Client: The target is a mycobacterial transcription elongation factor GreA/GreB C-terminal domain-containing protein.

Target sequence: MDRLLRTGPAPSDNSDVLPGGTQVTLKFADGEVVTMHVISIVEETPVGREAETLTARSPLALALVGHKAGDKVTYSTPQGESQVELVALKLPK

Starting nanobody, numbered sequentially along the chain: DVQLQESGGGLVQAGGSLRLSCAASGSVDGIDMMGWWRQAPGKEREFVARISYDRLTALADSVKGRFTISIDSAENTLALQMNRLKPEDTAVYYCFALYFGRYWGQGTQVTVSS

Computed backbone of the complex, before any changes:
């Protein structure tokens, strides 16, 4: 079993996730600001926009659940704690 | 923090093949998506291929049928098999991982001579 990619199904079936169509603007520790688009189904990932697309159950997307624009989101990773700023959140209509 | 290192680039004649590898440093597990982007001189970085956690793949139209993306279980690395290479495939190839952040490698040069 390789350890690069997640194995098996997503950790939670009925957990709250960001709805597909959500846009999140994130400021990373290096100062980069990126607007990412949440999708529910990985098959819907637009070809060519994968670096700006989050699946709803990705580790980064799960860390954002329950947060609001302006929050500094701290989360645990296997490498220790990490932080991202949720600059903006736009739910789908 | 996650660091990505590409290898396997080089000079090859048109019609030839190369295999790129990308290793992630650290005790990483559960990366959501990995892939390859490339950038030719004077052009924007463009998507080449990705593989997601469920092993679903996507490739750019320009490389479909010639390139294959996979995880090499023996080496625990991301791989890009590039066959029937064309001069227009000449670029720096970057590994990308989406995890708790966005991580790019430093790139490996691929040069395809006619």
């Amino acid at each position: 079993m390789d350890r690069l990619l997640r194995t098996g199904p997503a950790p939670s079936d009925n957990s709250d996730v960001l709805p597909g169509g959500t846009q999140v603007t994130l400021k990373f520790a290096d100062g980069e600001v990126v607007t990412m688009h949440v999708i529910s189904i990985v098959e819907e990932t637009p070809v060519g926009r994968e670096a700006e697309t989050l699946t709803a159950r990705s580790p980064l997307a799960l860390a954002l659940v329950g947060h609001k624009a302006g929050d500094k989101v701290t989360y645990s990773t296997p490498q220790g704690e990490s932080q991202v700023e949720l600059v903006a959140l736009k739910l789908p209509k | 923090d996650v660091q990505l290192q590409e290898s396997g680039g080089g000079l090859v004649q048109a019609g030839g093949s190369l295999r790129l590898s990308c290793a992630a440093s650290g005790s990483v597990d559960g990366i959501d998506m990995m892939g390859w982007w490339r950038q030719a001189p004077g052009k924007e970085r463009e998507f080449v291929a990705r593989i997601s956690y469920d092993r679903l793949t996507a490739l750019a139209d320009s490389v479909k049928g010639r390139f294959t993306i996979s995880i090499d279980s023996a080496e625990n690395t991301l791989a890009l098999q590039m066959n029937r290479l064309k001069p227009e495939d000449t670029a720096v190839y970057y590994c990308f991982a989406l995890y708790f952040g966005r991580y790019w490698g430093q790139g490996t040069q691929v040069t395809v001579s006619s």

Consultant: Every structure and outcome here is a prediction, and none has been tested by experiment.

Client: What happens when the first step makes two mutations in the binder's CDR2, D54E and A58N?

Consultant: The modelled interface deteriorates sharply. Binder D54 sits near the like charge of target E43, and glutamate keeps that charge on a longer arm. Binder A58 only grazes target V47 and E50. The variant has no reliable pose, so its contacts are unknown, and the starting design remains our template.

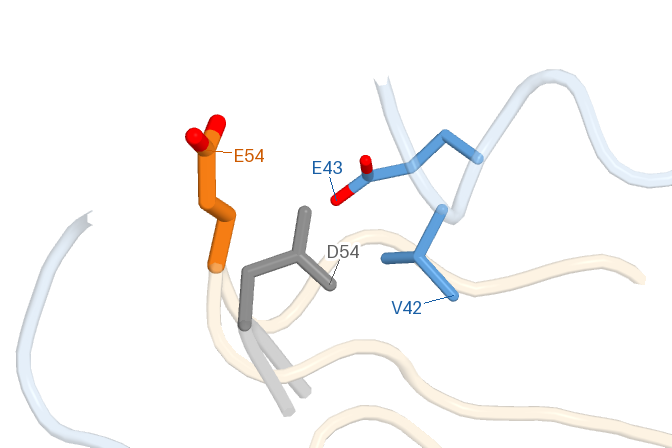
Binder D54E beside target V42 and E43, with the old side chain gray, the new one orange and target residues blue. The close-ups each come from a single predicted structure, whose polar contacts are dashed; only those that persist from model to model count as bonds in the text.

Client: How about L59Y in CDR2 with L98M in CDR3?

Consultant: That pair is predicted to bind worse. Binder L59 scarcely reaches target V47, while binder L98 rests against target L54. Methionine is also hydrophobic, though unbranched and more flexible. With the binding mode now uncertain, I cannot tell which mutation is responsible.

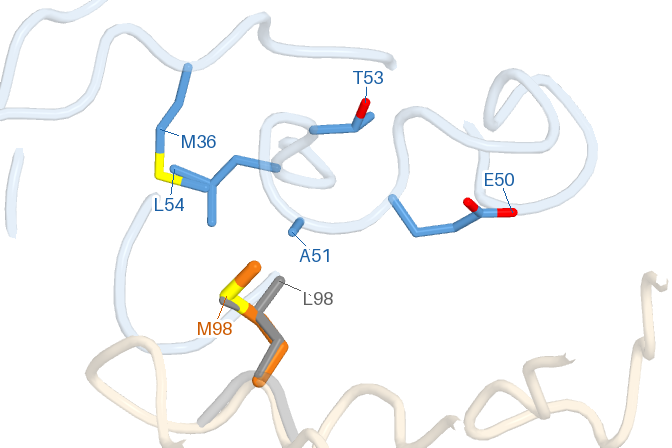
Binder L98M with target M36, E50, A51, T53 and L54.

Client: And A58N alone?

Consultant: It is expected to hurt badly, even without D54E. The larger, polar asparagine may suit the space near target V47 and E50 poorly in this pose. Alanine's faint contacts hardly explain so large an effect, though, and the variant finds no dependable placement.

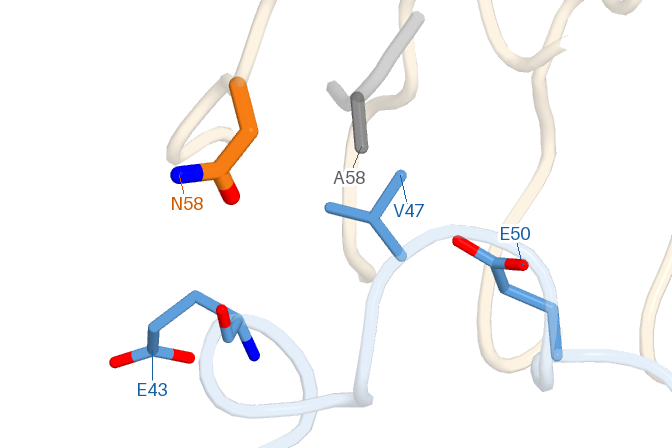
Binder A58N near target E43, V47 and E50.

Client: What does L98D do?

Consultant: It is predicted to destabilize the complex severely, leaving no trustworthy pose. Leucine supplies a nonpolar contact with target L54. Aspartate is shorter and charged, and pulling it out of water to face a leucine is probably costly.

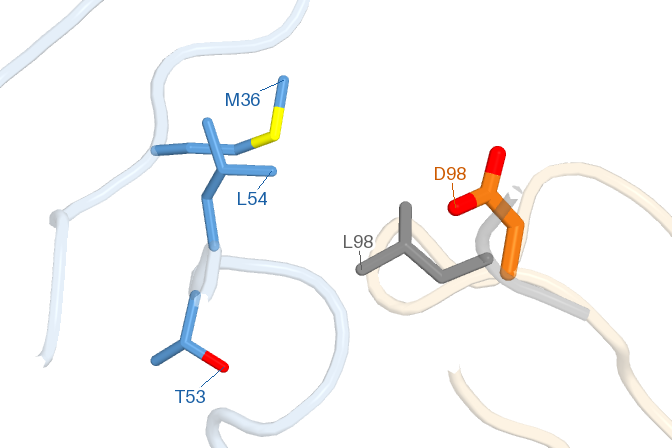
Binder L98D with target M36, T53 and L54.

Client: In CDR1, what about G30Y?

Consultant: The nanobody is predicted to bind much worse. Its G30 brushes target R3 through R6, as well as P59. A tyrosine ring may crowd that space, or the loop may need glycine's flexibility here. The pose is too uncertain to distinguish these possibilities.

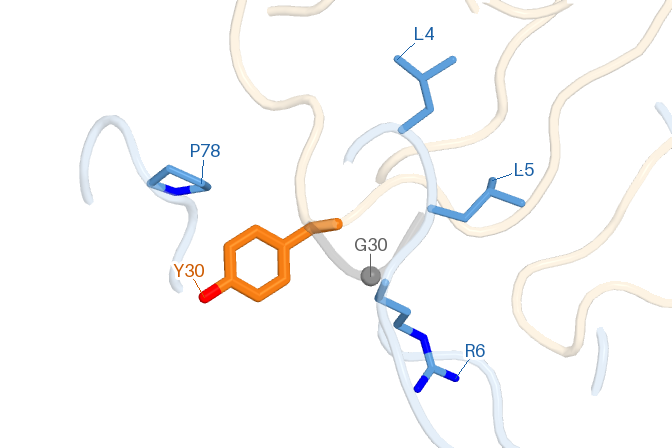
Binder G30Y with target L4, L5, R6 and P78.

Client: And next door, I31L?

Consultant: The modelled interface deteriorates. Binder I31 lies against target L4 and L5 and makes backbone-to-backbone hydrogen bonds with L4 and R6. Isoleucine branches close to the main chain and favors extended conformations, so leucine may support that pairing less well. No credible pose is available to confirm this.

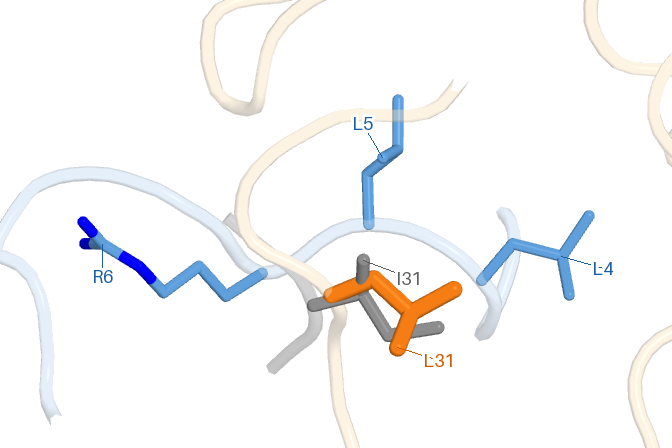
Binder I31L alongside target L4, L5 and R6.

Client: What is the prediction for D32S?

Consultant: It is expected to hurt a great deal. Binder D32 forms a salt bridge with target R6, hydrogen-bonds to T55 and touches S58. Serine has neither the charge nor the same reach, which plausibly explains why the variant has no convincing placement.

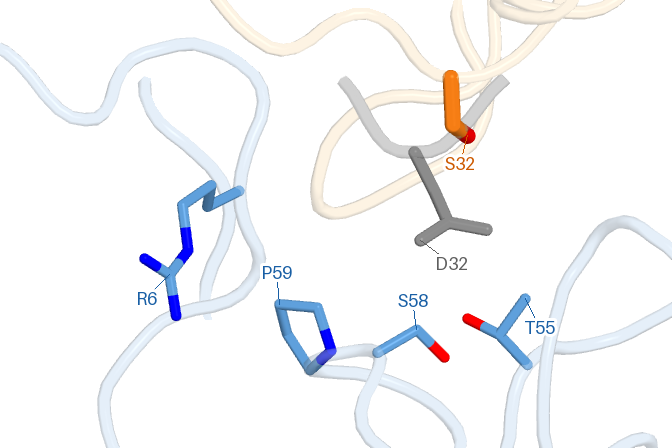
Binder D32S among target R6, T55, S58 and P59.

Client: Suppose we combine M33Q in CDR1 with D54E?

Consultant: The modelled interface improves greatly, and this becomes the template. Binder M33 only leans on target E50, whereas Q33 hydrogen-bonds to the backbone of T53, a strand residue well suited to an amide partner. Binder E54 hydrogen-bonds to target T55, where the old D54 faced the negative charge of E43.

The pose also shifts. Binder I31 loses its hold on target L4, D32 gains contact with L54 and a hydrogen bond to S58, and the backbone bond to target Q79 passes from binder S27 to D1. This step does not separate the two mutations' contributions.

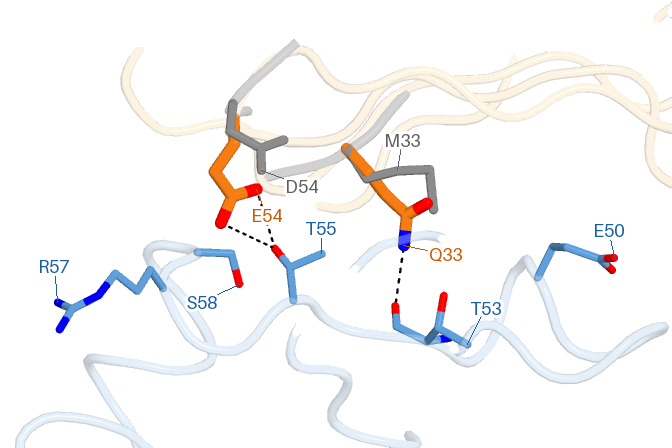
Binder M33Q and D54E with target E50, T53, T55, R57 and S58, the old binder laid onto the new pose.

Client: What does A58N do on this template?

Consultant: Here it is predicted to stabilize the complex, and it is carried forward. In the shifted pose, binder A58 just skims target V42, in a short helix. Asparagine reaches far enough to nestle against V42 and hydrogen-bond to its backbone. The same mutation is expected to hurt the starting design, so its value seems to depend on which neighbors the pose gives it.

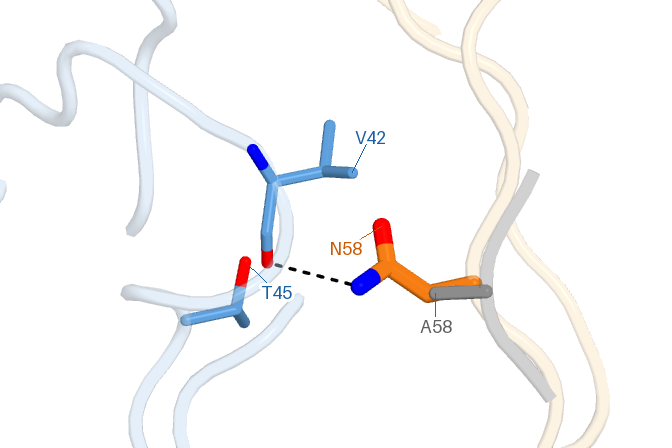
Binder A58N with target V42 and T45.

Client: How does G30L fare together with the reversion E54D?

Consultant: The modelled interface is about as good as before, and the template stays. Binder position 30 only grazes target P59, as glycine or leucine. The shorter D54 loses the hydrogen bond to target T55, and binder R102 leaves target F28. The T55 bond therefore looks dispensable, hinting that Q33 matters more, although G30L could be masking a loss.

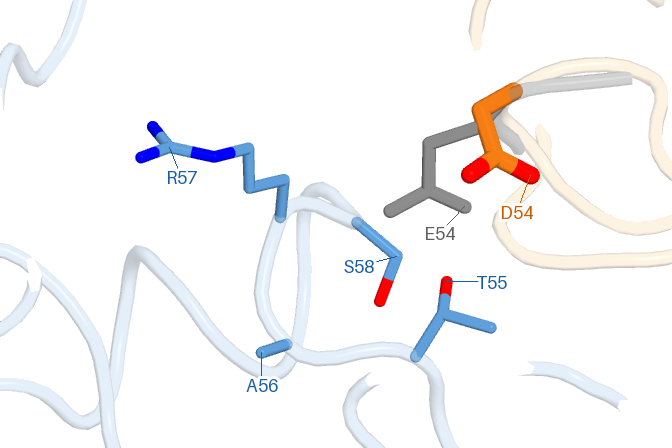
Binder E54D with target T55, A56, R57 and S58.

Client: And S52K in CDR2 plus L98F?

Consultant: Together they are predicted to bind far worse, with no reliable pose. Binder S52 lightly touches target V42 and T55, and L98 now lies against M36 on a target strand. A long, charged lysine or a rigid phenyl ring could overfill its site, but neither is isolated here.

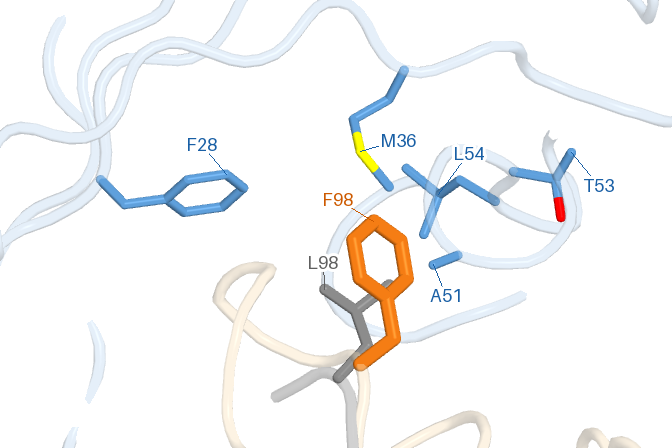
Binder L98F with target F28, M36, A51, T53 and L54, the variant laid onto the template's pose.

Client: What about D32T?

Consultant: It is predicted to destabilize the complex strongly, and the placement becomes uncertain. Binder D32 now fits against target L54, S58 and L60, hydrogen-bonding to the L60 backbone. A carboxylate suits the exposed backbone NH groups near the start of a helix, and threonine's hydroxyl is probably a poor substitute. Serine's result in the earlier pose also points to aspartate here.

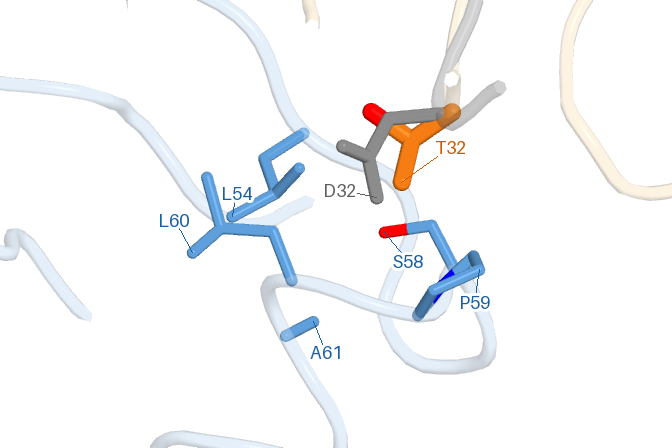
Binder D32T with target L54, S58, P59, L60 and A61, the variant laid onto the template's pose.

Client: What if L56I in CDR2 comes with R102E in CDR3?

Consultant: The modelled interface deteriorates drastically, and no dependable pose remains. Binder L56 contacts target V42. Binder R102 lies across target F28 and V34 and forms a salt bridge with E32. Glutamate would turn that attraction into repulsion, making it the likelier cause, though isoleucine's different branching may contribute.

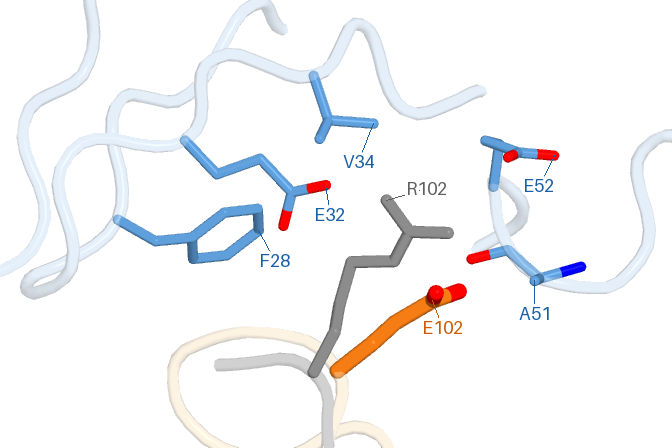
Binder R102E with target F28, E32, V34, A51 and E52, the variant laid onto the template's pose.

Client: And S52Y by itself?

Consultant: It is expected to hurt. Tyrosine does press against target V42 and T55, which serine hardly reaches, but the pose moves. Binder R50 gains a hydrogen bond to the target E50 backbone, while binder D32 loses target L54, binder E54 loses its bond to T55, and binder L56 loses V42. The ring seems to win its contacts at its neighbors' expense.

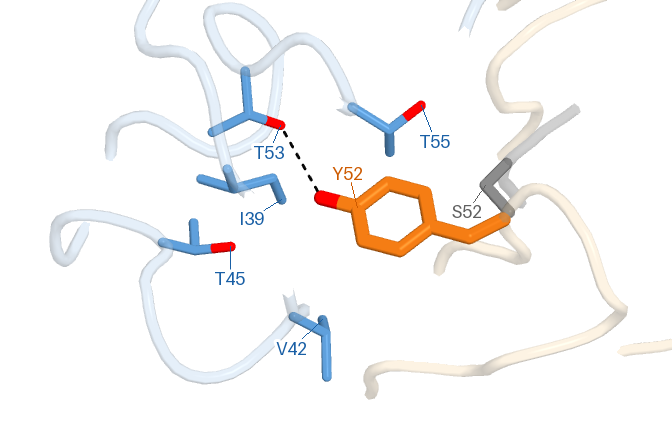
Binder S52Y with target I39, V42, T45, T53 and T55.

Client: How do G30S and L56E work together?

Consultant: They are predicted to bind better, and both join the template. Binder E56 keeps leucine's contact with target V42 and adds a hydrogen bond to its backbone, despite the like charge of E43 nearby. Binder S30, like glycine, only brushes target P59.

Elsewhere, binder D32 gains contact with P59 and binder R50 bonds to the target E50 backbone, while binder N58 loses its hydrogen bond to V42 and R102 leaves target F28. E56 shows the clearer local change, but the gain belongs to the pair.

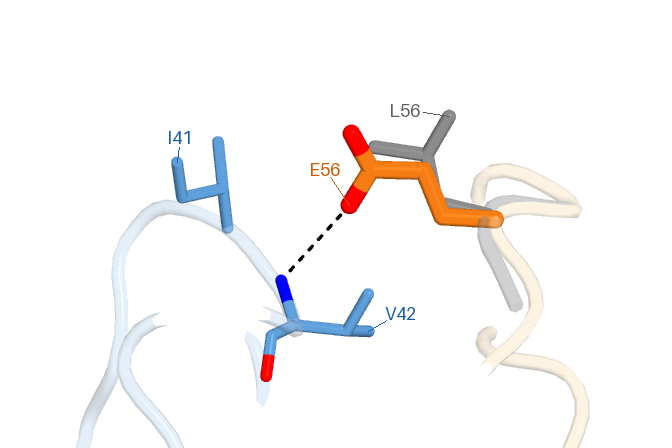
Binder L56E with target I41 and V42.

Client: What about Q33L with G101M in CDR3?

Consultant: That combination is expected to hurt severely, leaving the binding mode unresolved. Leucine's side chain cannot make Q33's hydrogen bond to the target T53 backbone. Methionine adds bulk where binder G101 only skims target F28, and may restrict the loop. Either could be responsible.

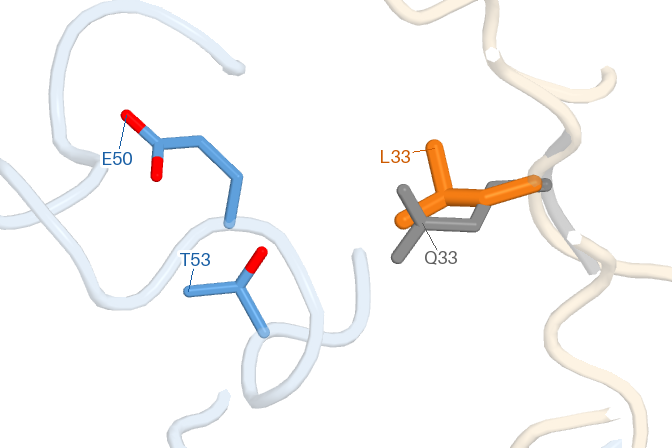
Binder Q33L with target E50 and T53, the variant laid onto the template's pose.

Client: And Y53G in CDR2 with F96S in CDR3?

Consultant: The complex is predicted to be greatly destabilized. Binder Y53 covers target S58 and P59, and binder F96 rests on A51, whereas neither small replacement keeps a steady contact. Binder D32 also loses its bond to S58, and R102 loses target E32 and V34. New contacts from binder E54, F100 and R102 to target R57, V84 and A51, respectively, apparently cannot compensate.

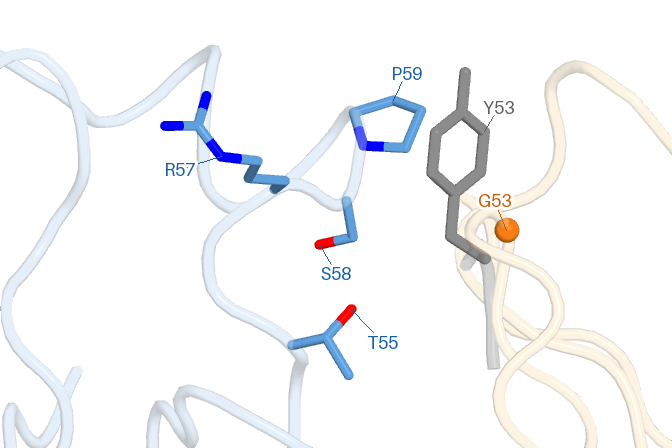
Binder Y53G with target T55, R57, S58 and P59.

Client: Which design is best overall?

Consultant: It is the template carrying G30S, M33Q, D54E, L56E and A58N. It has a confidently modelled interface and is predicted to bind far better than the starting design.

Its sequence is: DVQLQESGGGLVQAGGSLRLSCAASGSVDSIDQMGWWRQAPGKEREFVARISYERETNLADSVKGRFTISIDSAENTLALQMNRLKPEDTAVYYCFALYFGRYWGQGTQVTVSS

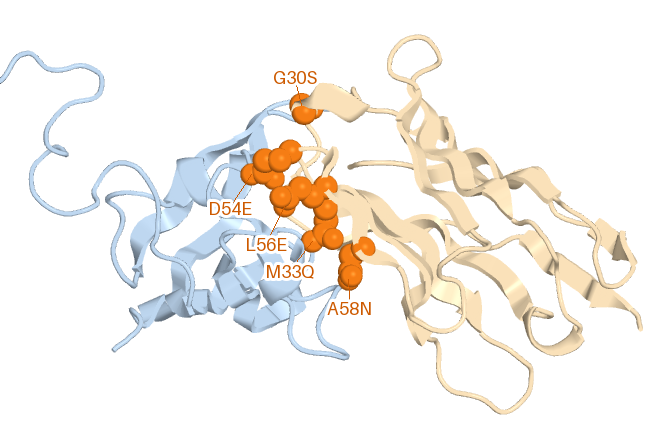
The whole final complex, with the target pale blue, the binder pale orange and side chains that differ from the start as orange spheres.

Client: So what does this target want from a binder?

Consultant: The predictions favor polar side chains that reach the target's backbone: aspartate at binder 32 for L60, glutamine at 33 for T53, and glutamate at 56 for V42. Asparagine suits binder 58 once the pose brings it against V42. Binder R50 adds hydrogen bonds to target T45, T53 and the E50 backbone, and R102 supplies a positive partner for target E32. Binder positions 30 and 54 look more forgiving in this pose.

Around those bonds, the favored design places aromatic and nonpolar groups: binder Y53 on target S58 and P59, F96 on A51, L98 on M36, Y99 on Y75, and F100 on P59, L60, A63 and Y75. Framework W37 and F47 meet the target's E50 loop. Several of these are never mutated alone, so their individual importance is inferred from contacts.

The predictions argue against a small hydroxyl residue at binder 32, bulk at 52 and a negative charge at 98. Paired mutations also caution against making 33 nonpolar, reversing the charge at 102, or removing the rings at 53 and 96.